Scientist: The target is a thioredoxin domain-containing protein from Haloarculaceae.

Target sequence: MDTKTEHSVQTVETRDELDDVLATADRVLVMVRTTGCTICKSMEPILDIAAKATDATVVVFNPKHDLDAVEAFDVRSVPTFLLFADGDLIHRRADGFVPAEELIEFTESGSESDV

Starting minibinder: DNASRRAMNRFIYTIALYMLKYAYKKIAKLAEENRGDEYLMKEYRMKLMILYLLIRTVKFAIRNGIGGAAEIFAKLYDVVKEILQ

Here is the predicted structure of the unmutated complex.
């Protein structure tokens, strides 16, 4: 057992790090943020709750200067929440602050309802 | 044991509620004192909204027995510190 449990919020700093998580985890919730985003900071305890309440891997990603990542995920505002299943983006929302109940529901969406 | 852990988490969340409510009252007082300043009022309204929703979130965590309250409290404290700055 070398490092961190997968049930806590991970921070990734590069697209390559993000892609590594997407390749290894079945369900990934990503919050895309920028430096200095007050609403993004306020979401951190909510993300912790989502990580404990769901089976998803929870990741915070600041693309910084990576305009290709911003364009690829169509990020127009922060925070933006992206839900990946088996490496594929299946849901997104960019509604500002998301209460814990709604974030958990978003994180669990698409698993059983896509039958 | 598990009962002790649950009691500790609930206690920590109760402290978090006191902290968040204190911050809410402090920002609400600042908003009242600065009613004529549109720039400050916009900031205070955002802070009050965040605090209100964090209070709801802690109540949700208590109702649903969410563990890890100490870790979550640390992040709540950081948010409150920034809000009260």
């Amino acid at each position: 057992m070398d490092t961190k449990t997968e049930h806590s919020v991970q921070t990734v700093e590069t697209r390559d790090e993000l892609d590594d998580v997407l390749a290894t985890a079945d369900r990934v919730l990503v919050m895309v943020r920028t430096t200095g985003c007050t609403i993004c900071k306020s979401m951190e305890p909510i993300l912790d709750i989502a990580a404990k309440a769901t089976d998803a891997t929870v990741v915070v990603f600041n693309p910084k200067h990576d305009l290709d990542a911003v364009e690829a995920f169509d990020v127009r505002s922060v925070p933006t929440f992206l839900l990946f299943a088996d490496g594929d983006l299946i849901h997104r929302r960019a509604d500002g602050f998301v209460p814990a109940e709604e974030l958990i529901e978003f994180t669990e969406s698409g698993s059983e309802s896509d039958v | 044991d598990n009962a002790s852990r649950r009691a500790m988490n609930r206690f920590i969340y109760t402290i978090a509620l006191y902290m968040l409510k204190y911050a809410y009252k402090k920002i609400a007082k600042l908003a009242e004192e600065n009613r004529g300043d549109e720039y400050l009022m916009k900031e205070y309204r955002m802070k009050l909204m965040i605090l209100y929703l964090l209070i709801r979130t802690v109540k949700f965590a208590i109702r649903n027995g969410i563990g890890g309250a100490a870790e979550i409290f640390a992040k709540l404290y950081d948010v409150v510190k920034e809000i009260l700055q």

All structures and binding effects here are computed, not measured.

Would E71N+K75M hurt the binder's grip on the target?

Colleague: Yes, predicted binding is far weaker, with no reliable pose. In helix 3, binder E71 sits near the like-charged target D48, while binder K75 forms a salt bridge with that aspartate and rests against target E44 and P45. Losing the lysine may outweigh any relief from repulsion, but neither mutation is isolated.

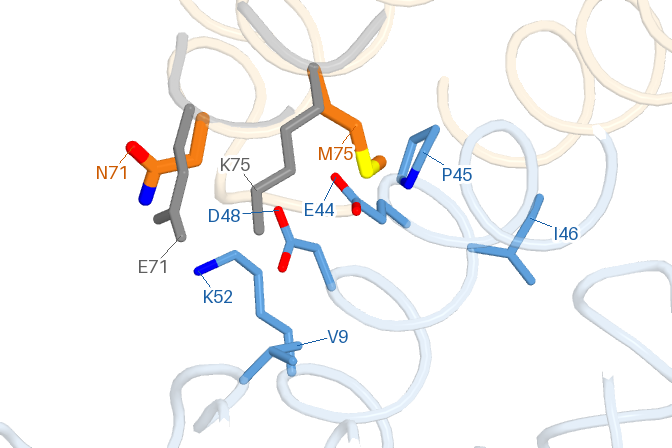
Binder E71N+K75M overlaid on the earlier pose near target E44, P45 and D48, with old side chains gray, new ones orange and target residues blue. Each close-up shows one of several predicted models, with close polar atoms joined by dashes; the text counts only contacts that most of the models share.

Scientist: Does M46S+L54M gain affinity?

Colleague: No, predicted affinity is about unchanged, so the start remains the running best. In helix 2, binder position 46 loses only a glancing contact with target I39. Binder M54 keeps target F97 and trades target I46 for S42, suggesting that another hydrophobic side chain can serve here.

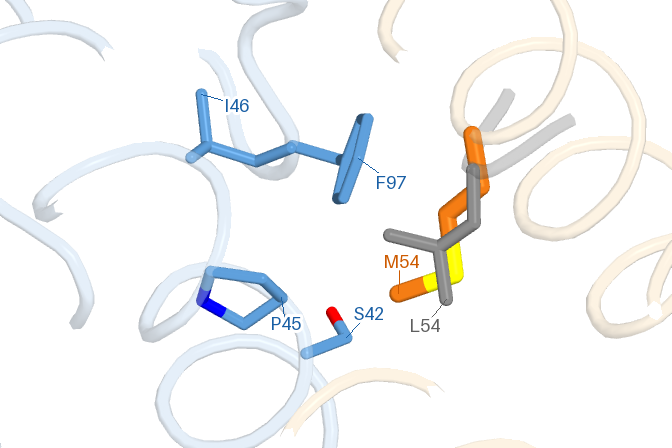
Binder L54M beside target S42, I46 and F97.

Scientist: To decide what to keep, should we expect M46S+I72K to bind worse than the running best?

Colleague: Yes, far worse in the prediction, which finds no dependable pose. Binder I72 lies against target D48 and K52. Since M46S was tolerated in the previous round, the likelier cause is the new lysine, which replaces hydrophobic packing with a positive charge near target K52.

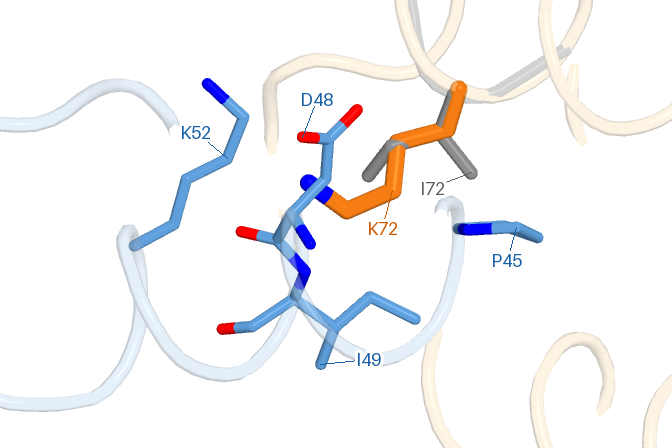
Binder I72K overlaid on the earlier pose near target D48, I49 and K52.

Scientist: Is binding diminished with K75W?

Colleague: No, it should be about the same, and the mutation is not kept. Binder W75 loses the salt bridge but still covers target E44, P45 and D48, and nearby binder residues gain packing. A broad ring can apparently make up for the charge pair.

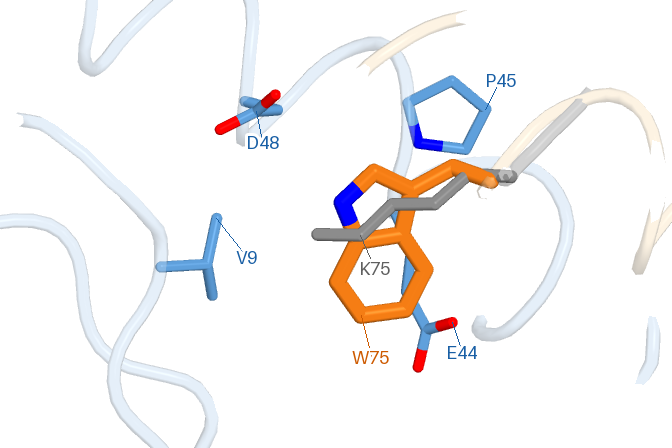
Binder K75W beside target E44, P45 and D48.

Scientist: Would M46S+A61V loosen the binder's hold?

Colleague: Yes, it is predicted to weaken binding, and the pose becomes uncertain. Binder A61, in helix 2, only grazes target I49. With M46S tolerated earlier, I suspect that branched valine crowds this spot or suits the helix less well.

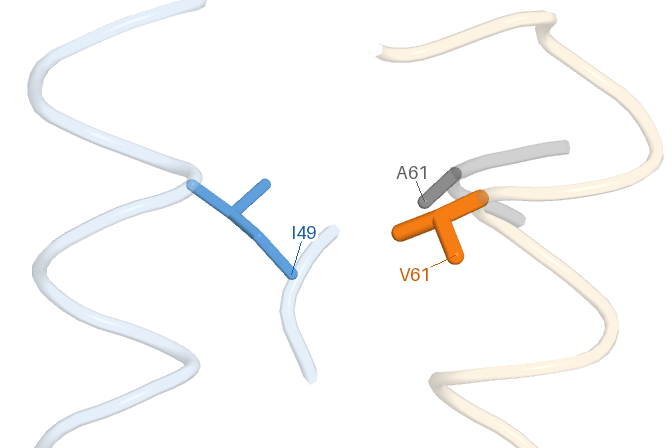
Binder A61V beside target I49.

Scientist: Does L76K+E82D raise affinity?

Colleague: No, computed affinity falls sharply, with no trustworthy pose. In helix 3, binder L76 rests on target P45, whereas binder E82 hardly reaches target K41. Burying a charge in place of the leucine is the more plausible problem, though the pair isn't separated.

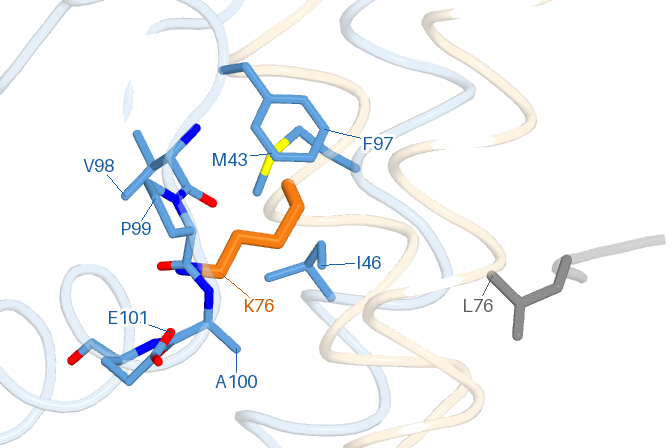
Binder L76K overlaid on the earlier pose, with target M43, I46 and F97.

Scientist: Should R56K+G67P bind worse than the running best?

Colleague: No, it is predicted to bind better and becomes the running best. In the binder's loop, P67 settles against target K52, which glycine only brushed, while binder position 56 loses a faint contact with target E101. Proline may add packing and stiffen the loop, but either mutation could contribute.

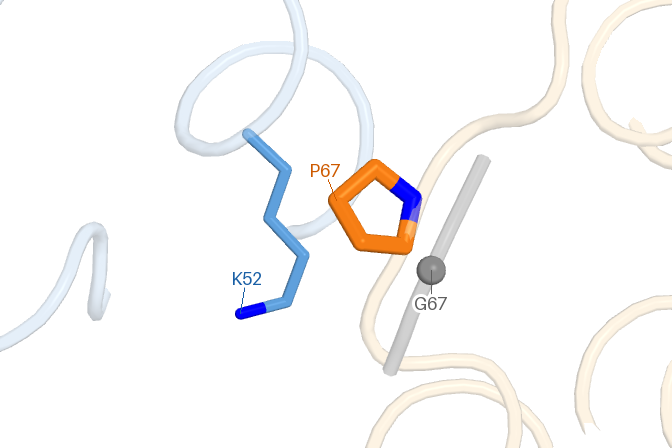
Binder G67P beside target K52.

Scientist: Does P67E+E71K diminish binding?

Colleague: Yes, modelled binding drops. Binder E67 scarcely meets target K52, where proline fitted closely. Replacing binder E71 removes a like charge near target D48, but also the salt bridge it makes with target K52 in the running best. Giving up both holds on that lysine probably explains the drop.

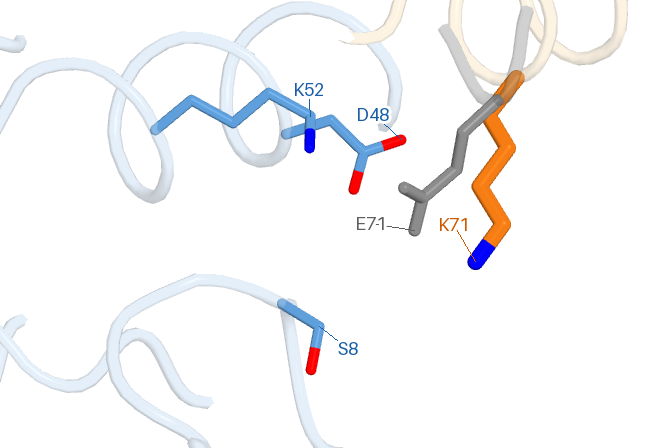
Binder E71K near target D48 and K52.

Scientist: Would T57Y+V79D hurt the grip?

Colleague: Yes, the predicted loss is large, and no pose is convincing. Binder T57, in helix 2, nestles against target I46 and A100, and binder V79 meets target K41, S42 and P45. Tyrosine may be too bulky for the first site, and aspartate too polar for the second.

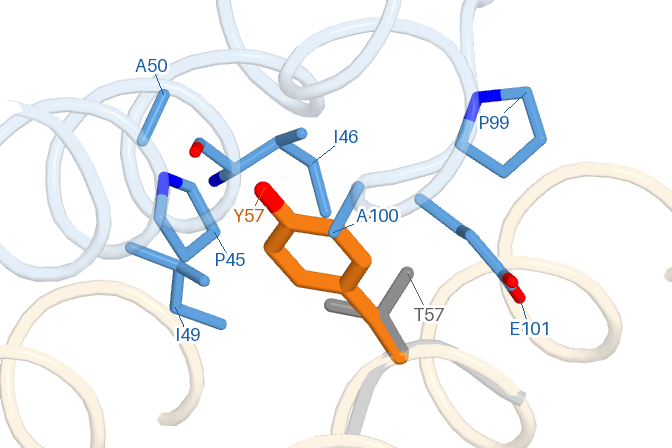
Binder T57Y overlaid on the earlier pose near target I46, I49 and A100.

Scientist: Is T57W+G68Y a gain in affinity?

Colleague: No, expected affinity is far lower, and the binder cannot be placed reliably. Another large ring at binder position 57 suggests crowding again. However, binder G68, which skims target K52, may also give the loop a shape that tyrosine cannot easily adopt.

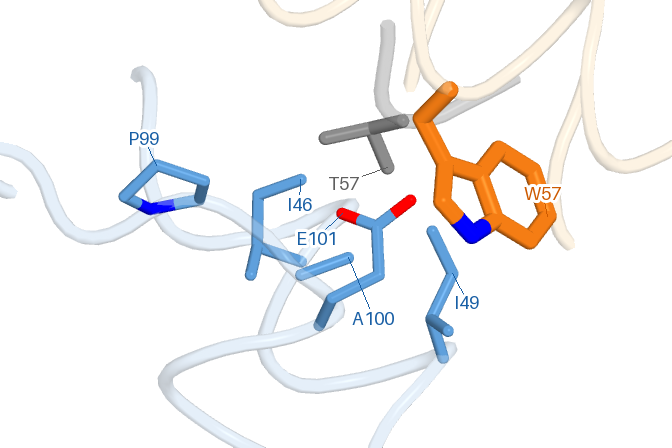
Binder T57W near target I46, I49 and A100.

Scientist: Should we expect F60N+I66E to fall below the running best?

Colleague: Yes, far below in predicted binding. Binder F60 lies against target E101 and I104, and binder I66, in the loop, against target I49 and K52. Neither polar replacement keeps a stable contact, which suggests that this patch needs hydrophobic cover.

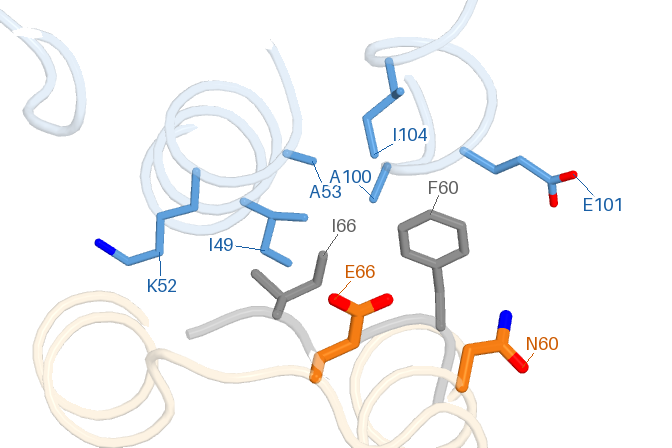
Binder F60N+I66E near target I49, K52, E101 and I104.

Scientist: Is binding reduced with L54N+F60V?

Colleague: Yes, greatly in the prediction, which leaves the pose unresolved. Binder L54 normally spans target I46 and F97, hydrophobic partners poorly suited to asparagine. Valine at binder position 60 may also be too short to reach target I104. Either could account for the loss.

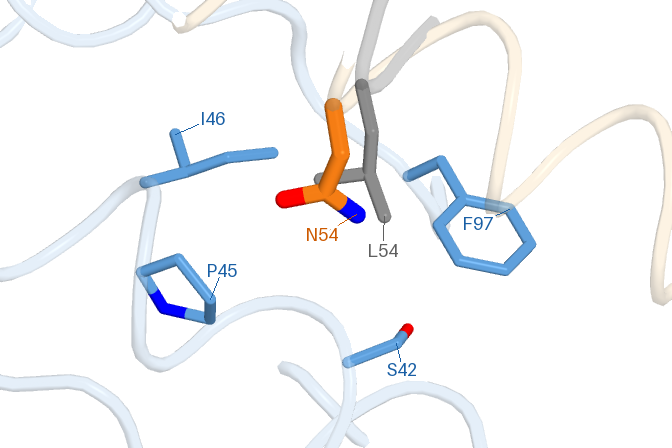
Binder L54N near target I46 and F97.

Scientist: Would L53N+N64K weaken the binder's hold?

Colleague: No, it is predicted to strengthen it, so both helix 2 mutations join the running best. Binder N53 keeps target F97 and adds target P99, while binder position 64 has no lasting contact before or after. The added contact may help, but the contacts don't establish which mutation matters.

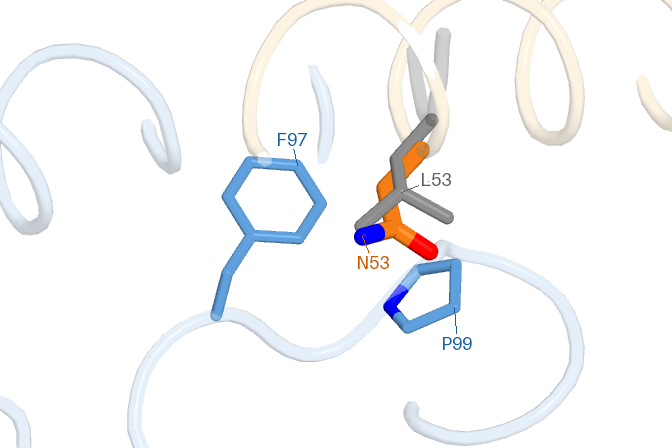
Binder L53N beside target F97 and P99.

Scientist: Does I50V+I66L improve affinity?

Colleague: No, predicted affinity drops steeply. Binder V50 still meets target S42 and F97, while binder L66 keeps target I49 but loses target K52. Binder L54 also parts from target F97, and binder T57 shifts from target I46 to I49. Exact shape seems to matter, although these shifts don't fully explain so large a loss.

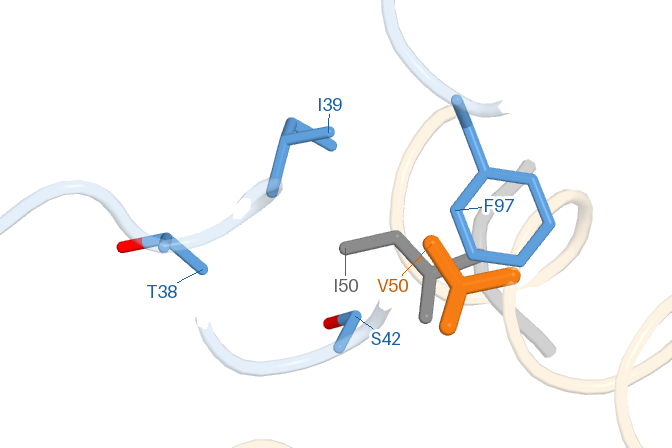
Binder I50V near target S42 and F97.

Scientist: Should F60Y bind worse than the running best?

Colleague: No, it is predicted to bind about equally, so phenylalanine stays. Binder Y60 retains target E101 and I104, suggesting that the ring does the work and the hydroxyl adds little.

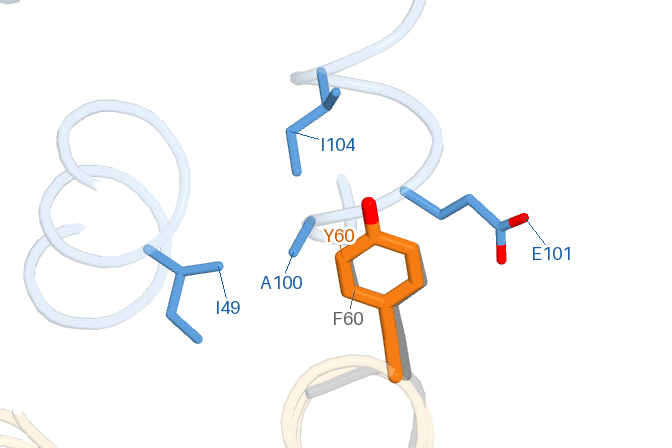
Binder F60Y beside target E101 and I104.

Scientist: Is binding diminished with T57Y+I72V?

Colleague: Yes, computed binding is much weaker, without a credible pose. Binder T57 now has a hydrogen bond to the backbone of target A100, which tyrosine probably cannot preserve. Shortening binder I72 may also thin its packing against target D48, I49 and K52. Large rings at binder position 57 have fared badly each time, though always alongside another mutation.

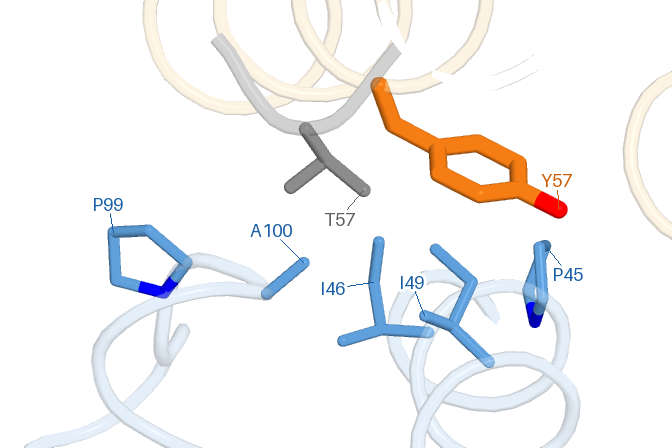
Binder T57Y near target I46, I49 and A100.

Scientist: Would T57S hurt the grip?

Colleague: No, it is predicted to improve it, and the mutation is kept. Binder S57 gives up target I46 but keeps the packing and backbone hydrogen bond with target A100. Binder I66 moves from target K52 to A53, and binder V79 gains target P45. Dropping a methyl while keeping the hydroxyl may let the surfaces settle together better.

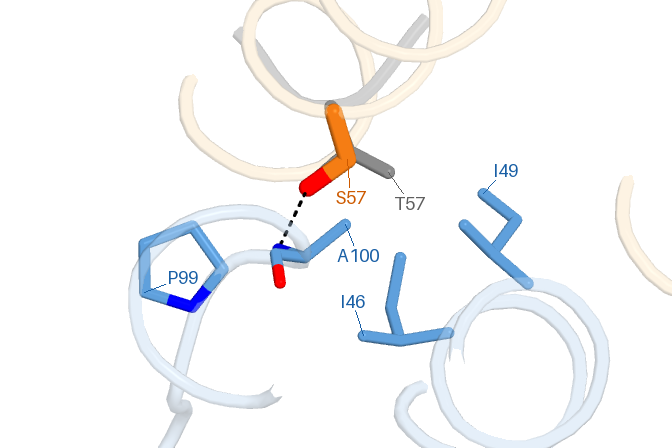
Binder T57S near target I46 and A100.

Scientist: Which design is best overall?

Colleague: The one carrying L53N+R56K+T57S+N64K+G67P, which is predicted to bind far better than the start and has a confidently modelled interface.

Final sequence: DNASRRAMNRFIYTIALYMLKYAYKKIAKLAEENRGDEYLMKEYRMKLMILYNLIKSVKFAIRKGIPGAAEIFAKLYDVVKEILQ

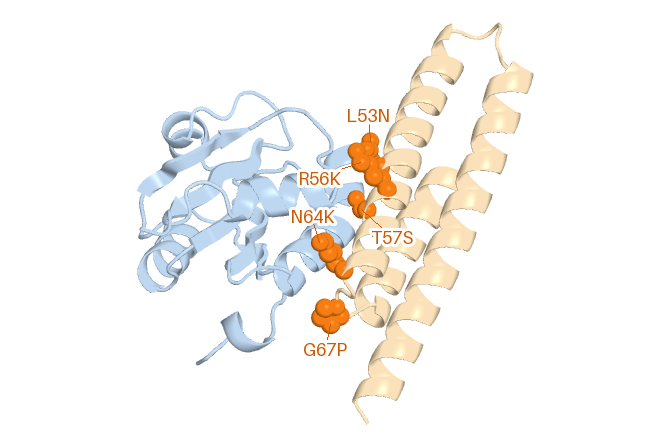
The final complex, with the target pale blue, the binder pale orange and side chains that differ from the start as orange spheres.

Scientist: What does this target want from a binder?

Colleague: The predictions favor a well-fitted hydrophobic face. Binder I50 and L54 cover target F97, binder I66 and I72 flank target I49, and binder L76 and V79 rest on target P45. They also favor an aromatic ring at binder position 60 against target I104, and a small hydroxyl side chain at binder position 57 for the backbone of target A100. Binder position 75 accepts lysine or tryptophan. Binder P67 near target K52 and binder N53 near target F97 are favored too, though each arrived with a partner mutation.

The predictions argue against large rings at binder position 57, and against polar or charged replacements at binder positions 54, 60, 66, 72, 76 and 79. Those warnings are inferred from paired mutations, and even conservative hydrophobic swaps on this face can cost predicted affinity.